# Reading a minibinder interface, one mutation at a time

A phenylalanine sits among leucines, isoleucines and methionines on a largely helical patch of the Flammeovirga anti-sigma factor antagonist, with charged side chains nearby. This patch is the target of a 63-residue helical minibinder.

Target sequence: MEYKIENIDNVTVINVTGFLDANTSSILDEKIHILITKEGHTKVILNLKDVTYMSSSRLRIFLSASKEMQNVDGKFVVCNANDTIKDIVKMSGFDMIVELKDTLEDSLEIVK

Starting binder: MSREEKERLVDELIEVLEELGVPDEIYERIERRLESAAEEYGEEGKELLEIWKRKLKERKAQQ

Modelled complex:
């Protein structure tokens, strides 16, 4: 797993590539936590366009980030999730807490 | 998904809802969402709804 961070109009975009397993999920979760709670980023997008595998057990990252952002009245959005991940988020009720959009463009519109 | 994965997903959602201190109305809205999902996603959605109901009952019994 690799990630690259870019700043677009005061929005932090985390571009994730590859496999999200237990170790790489922990690294990403810690980075998101630091961005929100230590560095004060209030607009964060997690872009999964290049994620090839992510097990359902790794979806807690979405809940954790959404919770932390809600506590500071910010916005956290996940975009470009594959159909399997989108279905799990919707059927589990996670979408009541986690904002999910199809594209990066849609995500940029709602966080700006 | 395995039964174990579904159990974990529901636990994680309930834990976040408790940490956020959401009102009972939000729990009711989530249950309605899960009922709709049970119709849309077949057996996977039905199992998640049943797990949700059971875990809420279990957590209330701990009070």
């Amino acid at each position: 797993m690799e990630y690259k961070i870019e700043n677009i109009d005061n929005v932090t975009v985390i571009n994730v590539t590859g496999f999200l397993d237990a170790n790489t999920s922990s690294i990403l979760d810690e980075k998101i936590h630091i961005l929100i709670t230590k560095e004060g980023h209030t607009k964060v997008i997690l872009n999964l366009k290049d994620v090839t595998y992510m097990s359902s057990s790794r979806l807690r990252i979405f809940l954790s980030a959404s919770k932390e952002m809600q506590n500071v009245d910010g916005k956290f959005v996940v975009c470009n999730a594959n159909d399997t991940i989108k279905d799990i988020v919707k059927m589990s009720g996670f979408d009541m807490i986690v904002e999910l959009k199809d594209t990066l463009e849609d995500s940029l519109e709602i966080v700006k | 998904m395995s039964r174990e994965e579904k159990e974990r997903l529901v636990d994680e959602l309930i834990e976040v809802l408790e940490e956020l201190g959401v009102p009972d109305e939000i729990y009711e809205r989530i249950e309605r969402r899960l009922e709709s999902a049970a119709e849309e996603y077949g057996e996977e959605g039905k199992e998640l709804l049943e797990i949700w109901k059971r875990k809420l009952k279990e957590r209330k019994a701990q009070q």

All structures are computed rather than measured, and each change in binding is a model's prediction about that variant's interface. Every round mutates the current lead, initially the starting binder. Among the residues discussed, those numbered below 50 belong to the binder and the rest to the target.

## Round 1

Rate A37S for predicted binding: helps, hurts, or neutral?

Result: Neutral. Ala37, on binder helix 2, rests against target Met91. Serine keeps that contact and hydrogen-bonds to the Met91 backbone, while Arg33 gains a bond to the Lys90 backbone. These bonds may only repay the cost of shedding water. The mutation is not kept.

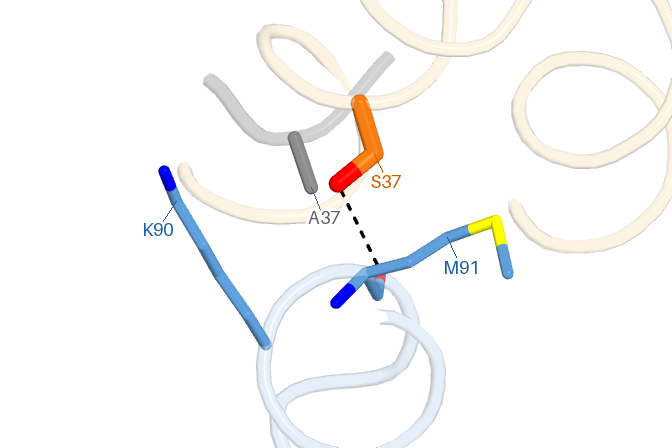
A37S beside target Lys90 and Met91, with the old side chain gray, the new one orange and target residues blue. In every panel, a dashed line is a polar contact in that particular model; the text follows the consensus of the predictions, so the two can differ.

## Round 2

Claim: the L20E, Y41G variant is a better predicted binder than the current lead. Agree or disagree?

Result: Disagree; it is predicted to bind far worse. Leu20 on helix 1 lies against target Lys67 and Gln70, and Tyr41 on helix 2 covers Asp87, Lys90 and Met91. The variant cannot be placed reliably. Lost packing at either position could be responsible.

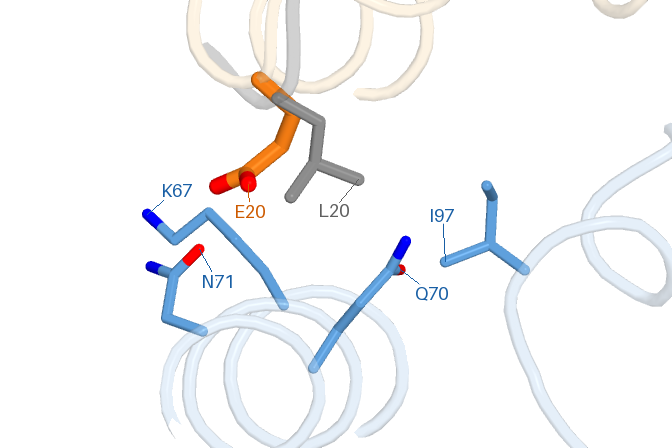
L20E overlaid on the earlier pose, near target Lys67 and Gln70.

## Round 3

Up, down, or flat: modelled binding after L17V and L34G?

Result: Far down. The binder shifts to a different pose. Position 17 on helix 1 trades target Ile97 for Phe94, and position 34 on helix 2 loses Ser92 without finding a lasting partner. Shortening both leucines probably spoils the fit, and glycine may also loosen the helix.

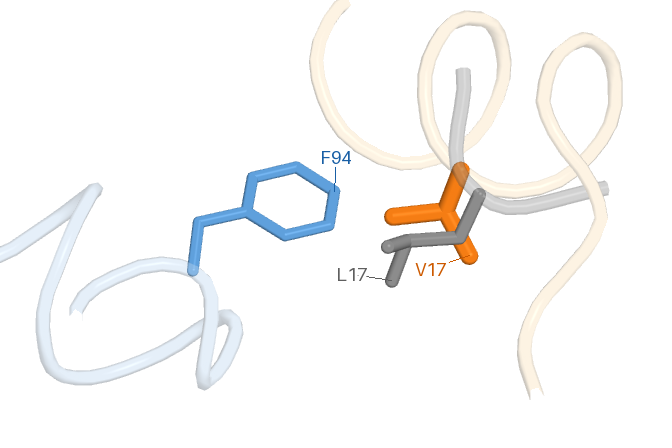
L17V near target Phe94, with the old binder overlaid on the new pose.

## Round 4

How do R8E and L13R look for predicted binding?

Result: Poor; it deteriorates sharply. On helix 1, Arg8 only grazes target Ser57, whereas Leu13 nestles against Gly93 and Phe94. No dependable pose emerges. A charge in that nonpolar contact is the likelier cause, though this pair cannot establish it.

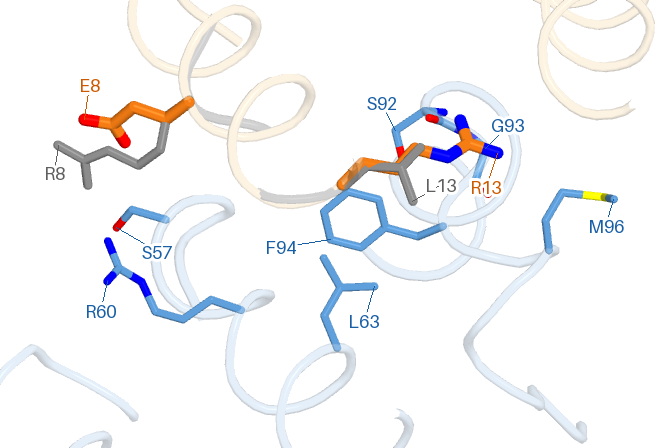
L13R and R8E overlaid on the earlier pose, near target Ser57, Gly93 and Phe94.

## Round 5

Does I30R help, hurt, or leave computed binding unchanged?

Result: It hurts. Ile30 on helix 2 touches target Met96. Arginine retains Met96 and adds Gly93, but packing is lost between Glu19 and Lys67 and between Leu48 and Ser92. Accommodating the long, charged side chain may disturb the wider interface.

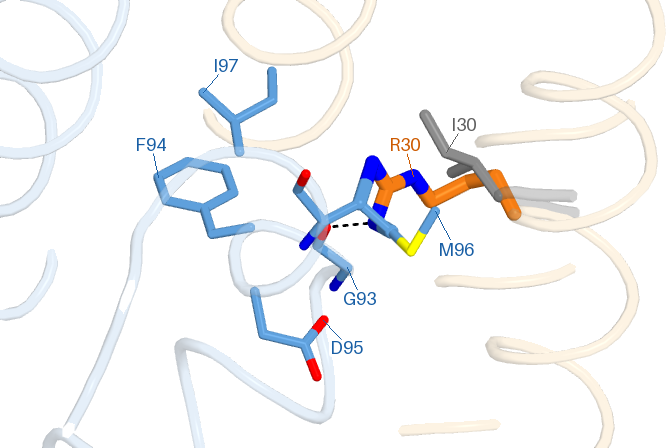
I30R beside target Gly93 and Met96.

## Round 6

Claim: L9F with L34P improves predicted binding. Agree or disagree?

Result: Disagree; the prediction is far worse. Leu9 on helix 1 meets target Phe94 and Leu34 meets Ser92, but the variant's placement is uncertain. Proline may break helix 2, and the added ring may crowd Phe94; their effects cannot be separated.

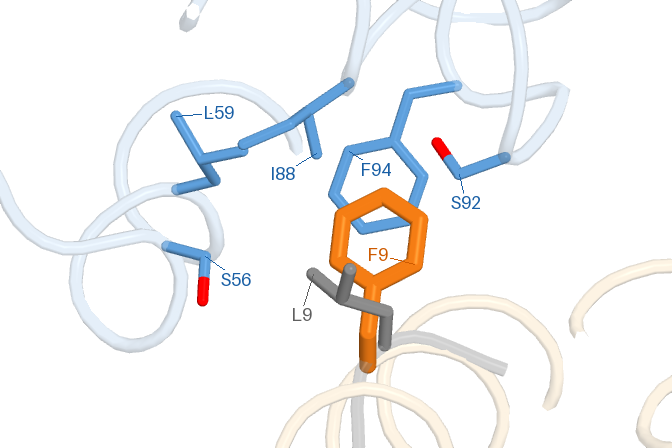
L9F overlaid on the earlier pose, near target Leu59, Ser92 and Phe94.

## Round 7

Up, down, or flat: expected binding after V16S?

Result: Steeply down. Val16 on helix 1 sits against target Leu63 and Lys67, and serine alone is enough to leave the pose unresolved. Leucine and the hydrocarbon stem of lysine offer a greasy surface, which probably suits valine's methyl groups much better than a hydroxyl.

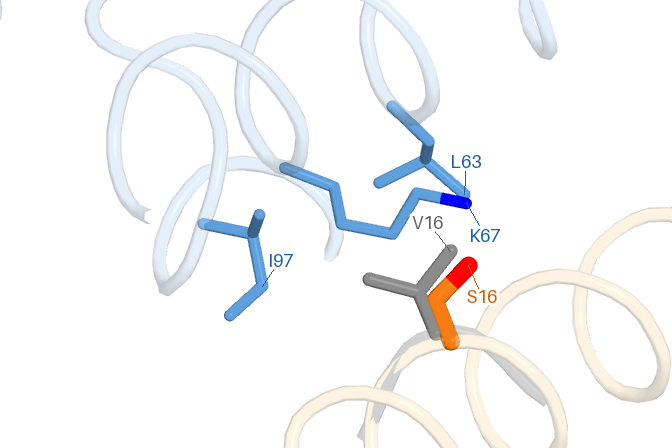
V16S overlaid on the earlier pose, near target Leu63, Lys67 and Ile97.

## Round 8

How do A37I and K46E look for modelled binding?

Result: Poor, with a large decline. Ala37 touches target Met91, while Lys46 on helix 3 has no consistent target partner. The variant yields no trustworthy complex. Branched isoleucine may fit badly, or the charge reversal may unsettle the binder itself.

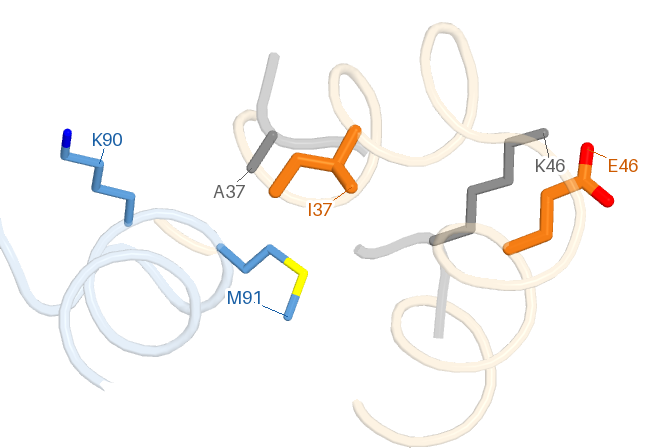
A37I and K46E, shown with target Lys90 and Met91.

## Round 9

Rate R33H for predicted binding: helps, hurts, or neutral?

Result: Helps, and the variant becomes the current lead. Arg33 on helix 2 forms a salt bridge with target Asp95 and leans on Met96. Histidine keeps Met96 and hydrogen-bonds to both Asp95 and the Lys90 backbone. Binder Glu15 also gains a salt bridge to Arg60. The compact ring may hold its polar groups in place more readily than flexible arginine.

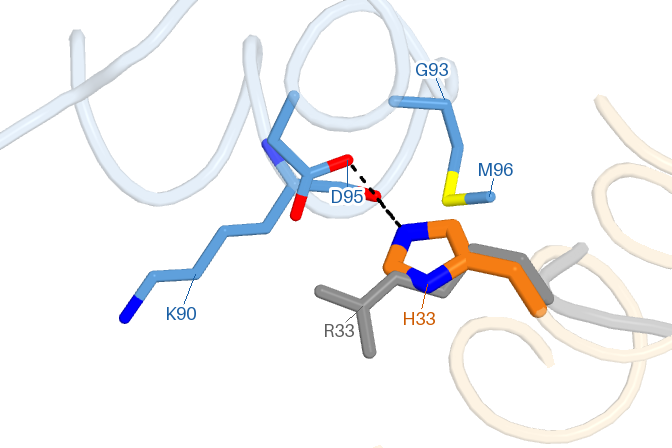
R33H beside target Lys90, Asp95 and Met96.

## Round 10

Claim: the L13R variant is a better predicted binder than the current lead. Agree or disagree?

Result: Disagree; it is expected to bind far worse. Replacing the leucine at target Gly93 and Phe94 again leaves no reliable pose. This time the mutation acts alone, supporting the inference that a bulky, charged side chain does not suit this spot.

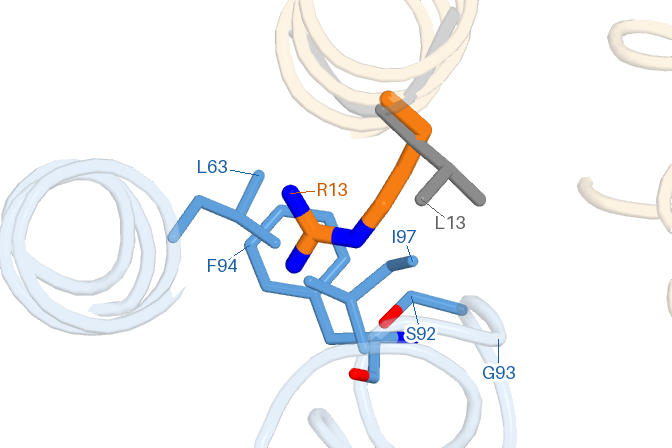
L13R overlaid on the earlier pose, near target Leu63, Gly93 and Phe94.

## Round 11

Up, down, or flat: computed binding after E5T and E12D?

Result: Up, and both helix 1 mutations carry forward. Position 5 exchanges a hydrogen bond to target Ser56 for packing against Ser57. Asp12 preserves glutamate's packing and salt bridge with Arg60, and binder Glu40 gains a bridge to Lys90. Shorter side chains may seat the helix better, but neither mutation earns the credit alone.

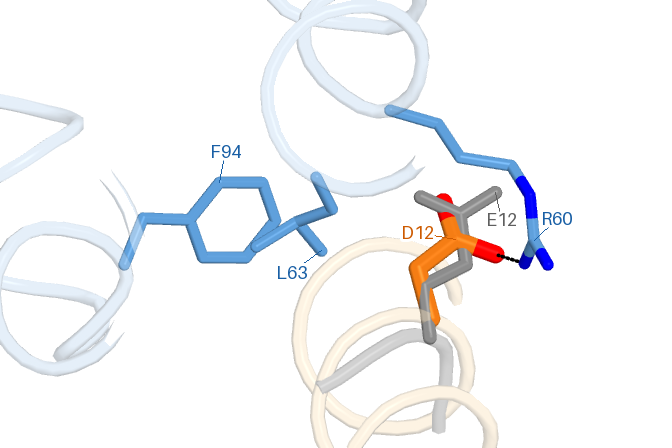
E12D beside target Arg60, Leu63 and Phe94.

## Round 12

How do H33A and Y41A look for predicted binding?

Result: Poor; it falls a long way. His33 links target Lys90, Asp95 and Met96, while Tyr41 by now hydrogen-bonds to Asp87 besides covering it, Lys90 and Met91. The variant has no convincing placement, plausibly because methyl groups cannot replace the rings' surface or polar bonds.

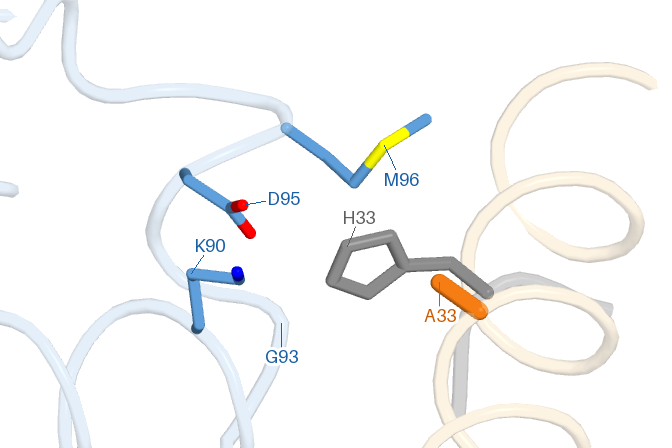
H33A overlaid on the earlier pose, near target Lys90, Asp95 and Met96.

## Round 13

Rate L13R with Y41W for modelled binding: helps, hurts, or neutral?

Result: Hurts greatly. In the current lead, Leu13 touches target Leu63 as well as Gly93 and Phe94, and Tyr41 bonds to Asp87. The variant's pose is uncertain. Since L13R alone is already so damaging, this says little about tryptophan.

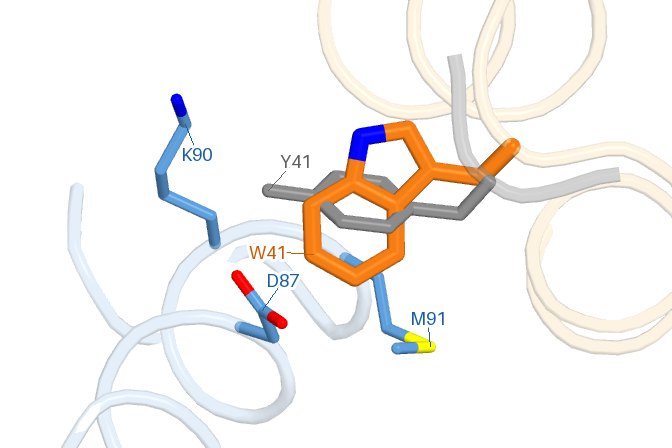
Y41W overlaid on the earlier pose, near target Asp87, Lys90 and Met91.

## Round 14

Claim: R8Q with E44L strengthens predicted binding. Agree or disagree?

Result: Disagree; predicted binding weakens. Gln8 gives up arginine's glancing contact with target Ser57. On helix 3, Leu44 settles against Met91, which glutamate only brushes. The salt bridge from Glu40 to Lys90 disappears, but the contacts do not clearly explain the decline.

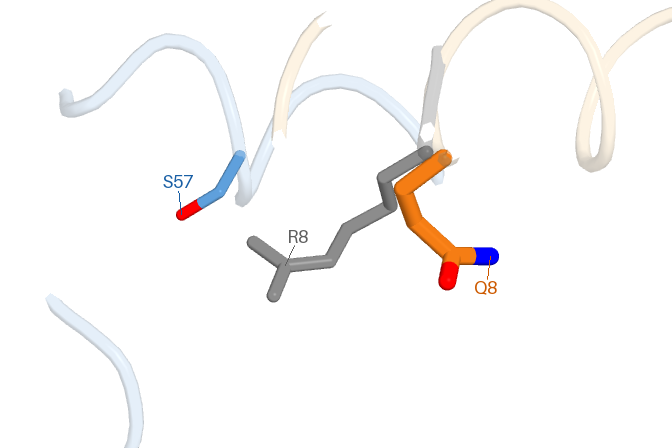
R8Q near target Ser57.

## Round 15

Up, down, or flat: expected binding after L34K and A37L?

Result: Down. Lys34 replaces packing on target Ser92 with hydrogen bonds to the Met91 and Ser92 backbones, and Leu37 keeps alanine's partner, Met91. Leu9 gains packing on Ser92 and His33 on Asp95. However, target Lys90 loses its hydrogen bond with His33, its salt bridge with Glu40 and its packing with Tyr41, losses that may outweigh the gains.

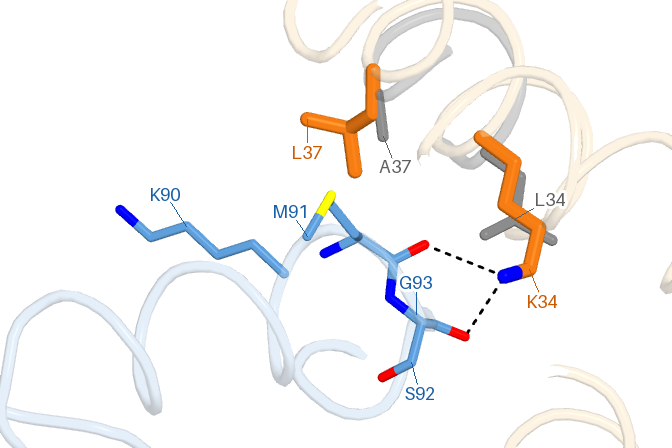
L34K and A37L beside target Lys90, Met91 and Ser92.

## Round 16

How do E40Y and L48F look for computed binding?

Result: Promising; it improves, and both mutations join the current lead. Tyr40 on helix 2 surrenders the salt bridge to target Lys90 and makes no lasting contact, so that bridge appears dispensable. Phe48 on helix 3 keeps leucine's partners, Met91 and Ser92, while Met91 gains packing with Glu44 and loses it with Ala37. The larger ring may fill this space better, though neither mutation is tested alone.

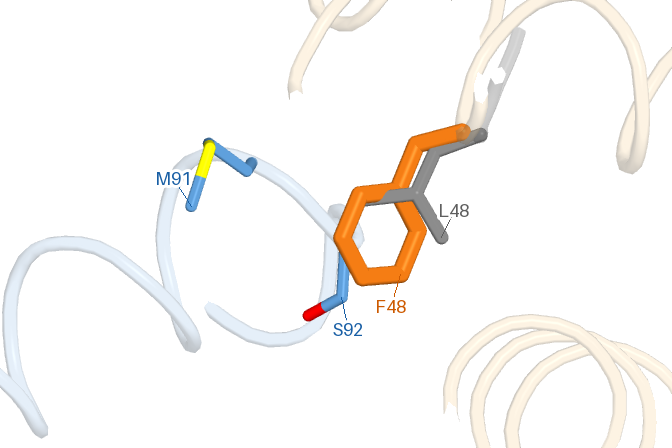
L48F beside target Met91 and Ser92.

## Round 17

Rate L20M with Y41F for predicted binding: helps, hurts, or neutral?

Result: Neutral, so the current lead stays. Met20 keeps target Lys67 and trades Gln70 for Ile97. Phe41 retains tyrosine's packing without the hydrogen bond to Asp87. Binder Glu19 gains a salt bridge to Arg60 and loses packing on Lys67. The ring at 41 seems more important than its hydroxyl, unless the changes offset each other.

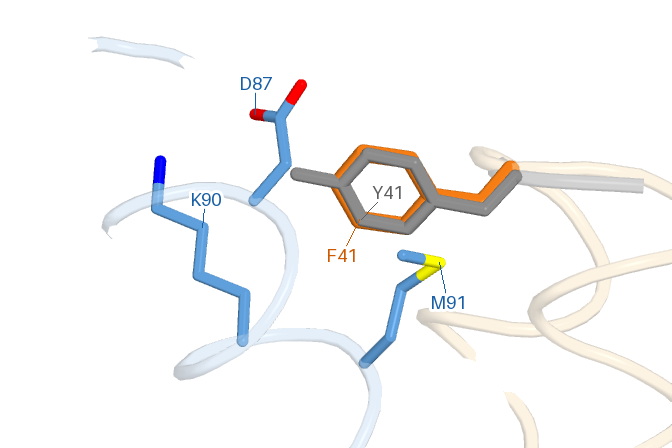
Y41F beside target Asp87, Lys90 and Met91.

## What this target wants

The best design carries E5T, E12D, R33H, E40Y and L48F. It has a confidently modelled interface and is predicted to bind far better than the starting binder.

Final binder: MSRETKERLVDDLIEVLEELGVPDEIYERIERHLESAAEYYGEEGKEFLEIWKRKLKERKAQQ

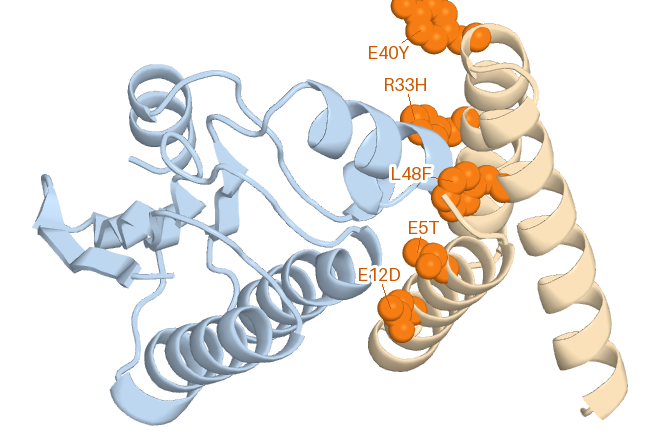
The final complex, with the target pale blue, the binder pale orange and side chains that differ from the start as orange spheres.

The predictions favor a nonpolar stripe on binder helix 1, with Leu9, Leu13, Val16, Leu17 and Leu20 facing target Phe94, Leu63, Ile97 and Lys67. Single mutations make the case strongest for Leu13 and Val16. Alongside, acidic residues at 12 and 19 pair with target Arg60 and Lys67, and Thr5 with Asp12 is preferred to glutamates at both positions.

On helices 2 and 3, they favor histidine at 33 between target Lys90 and Asp95, aliphatic side chains at 30 and 34, and aromatic rings at 41 and 48 around target Met91, with Phe48 supported only together with Tyr40. Position 37 accepts small alanine or serine.

They argue against arginine at 13 or 30 and serine at 16. Paired mutations also suggest avoiding glycine, proline or lysine at 34, bulk at 37, and removal of the ring at 41.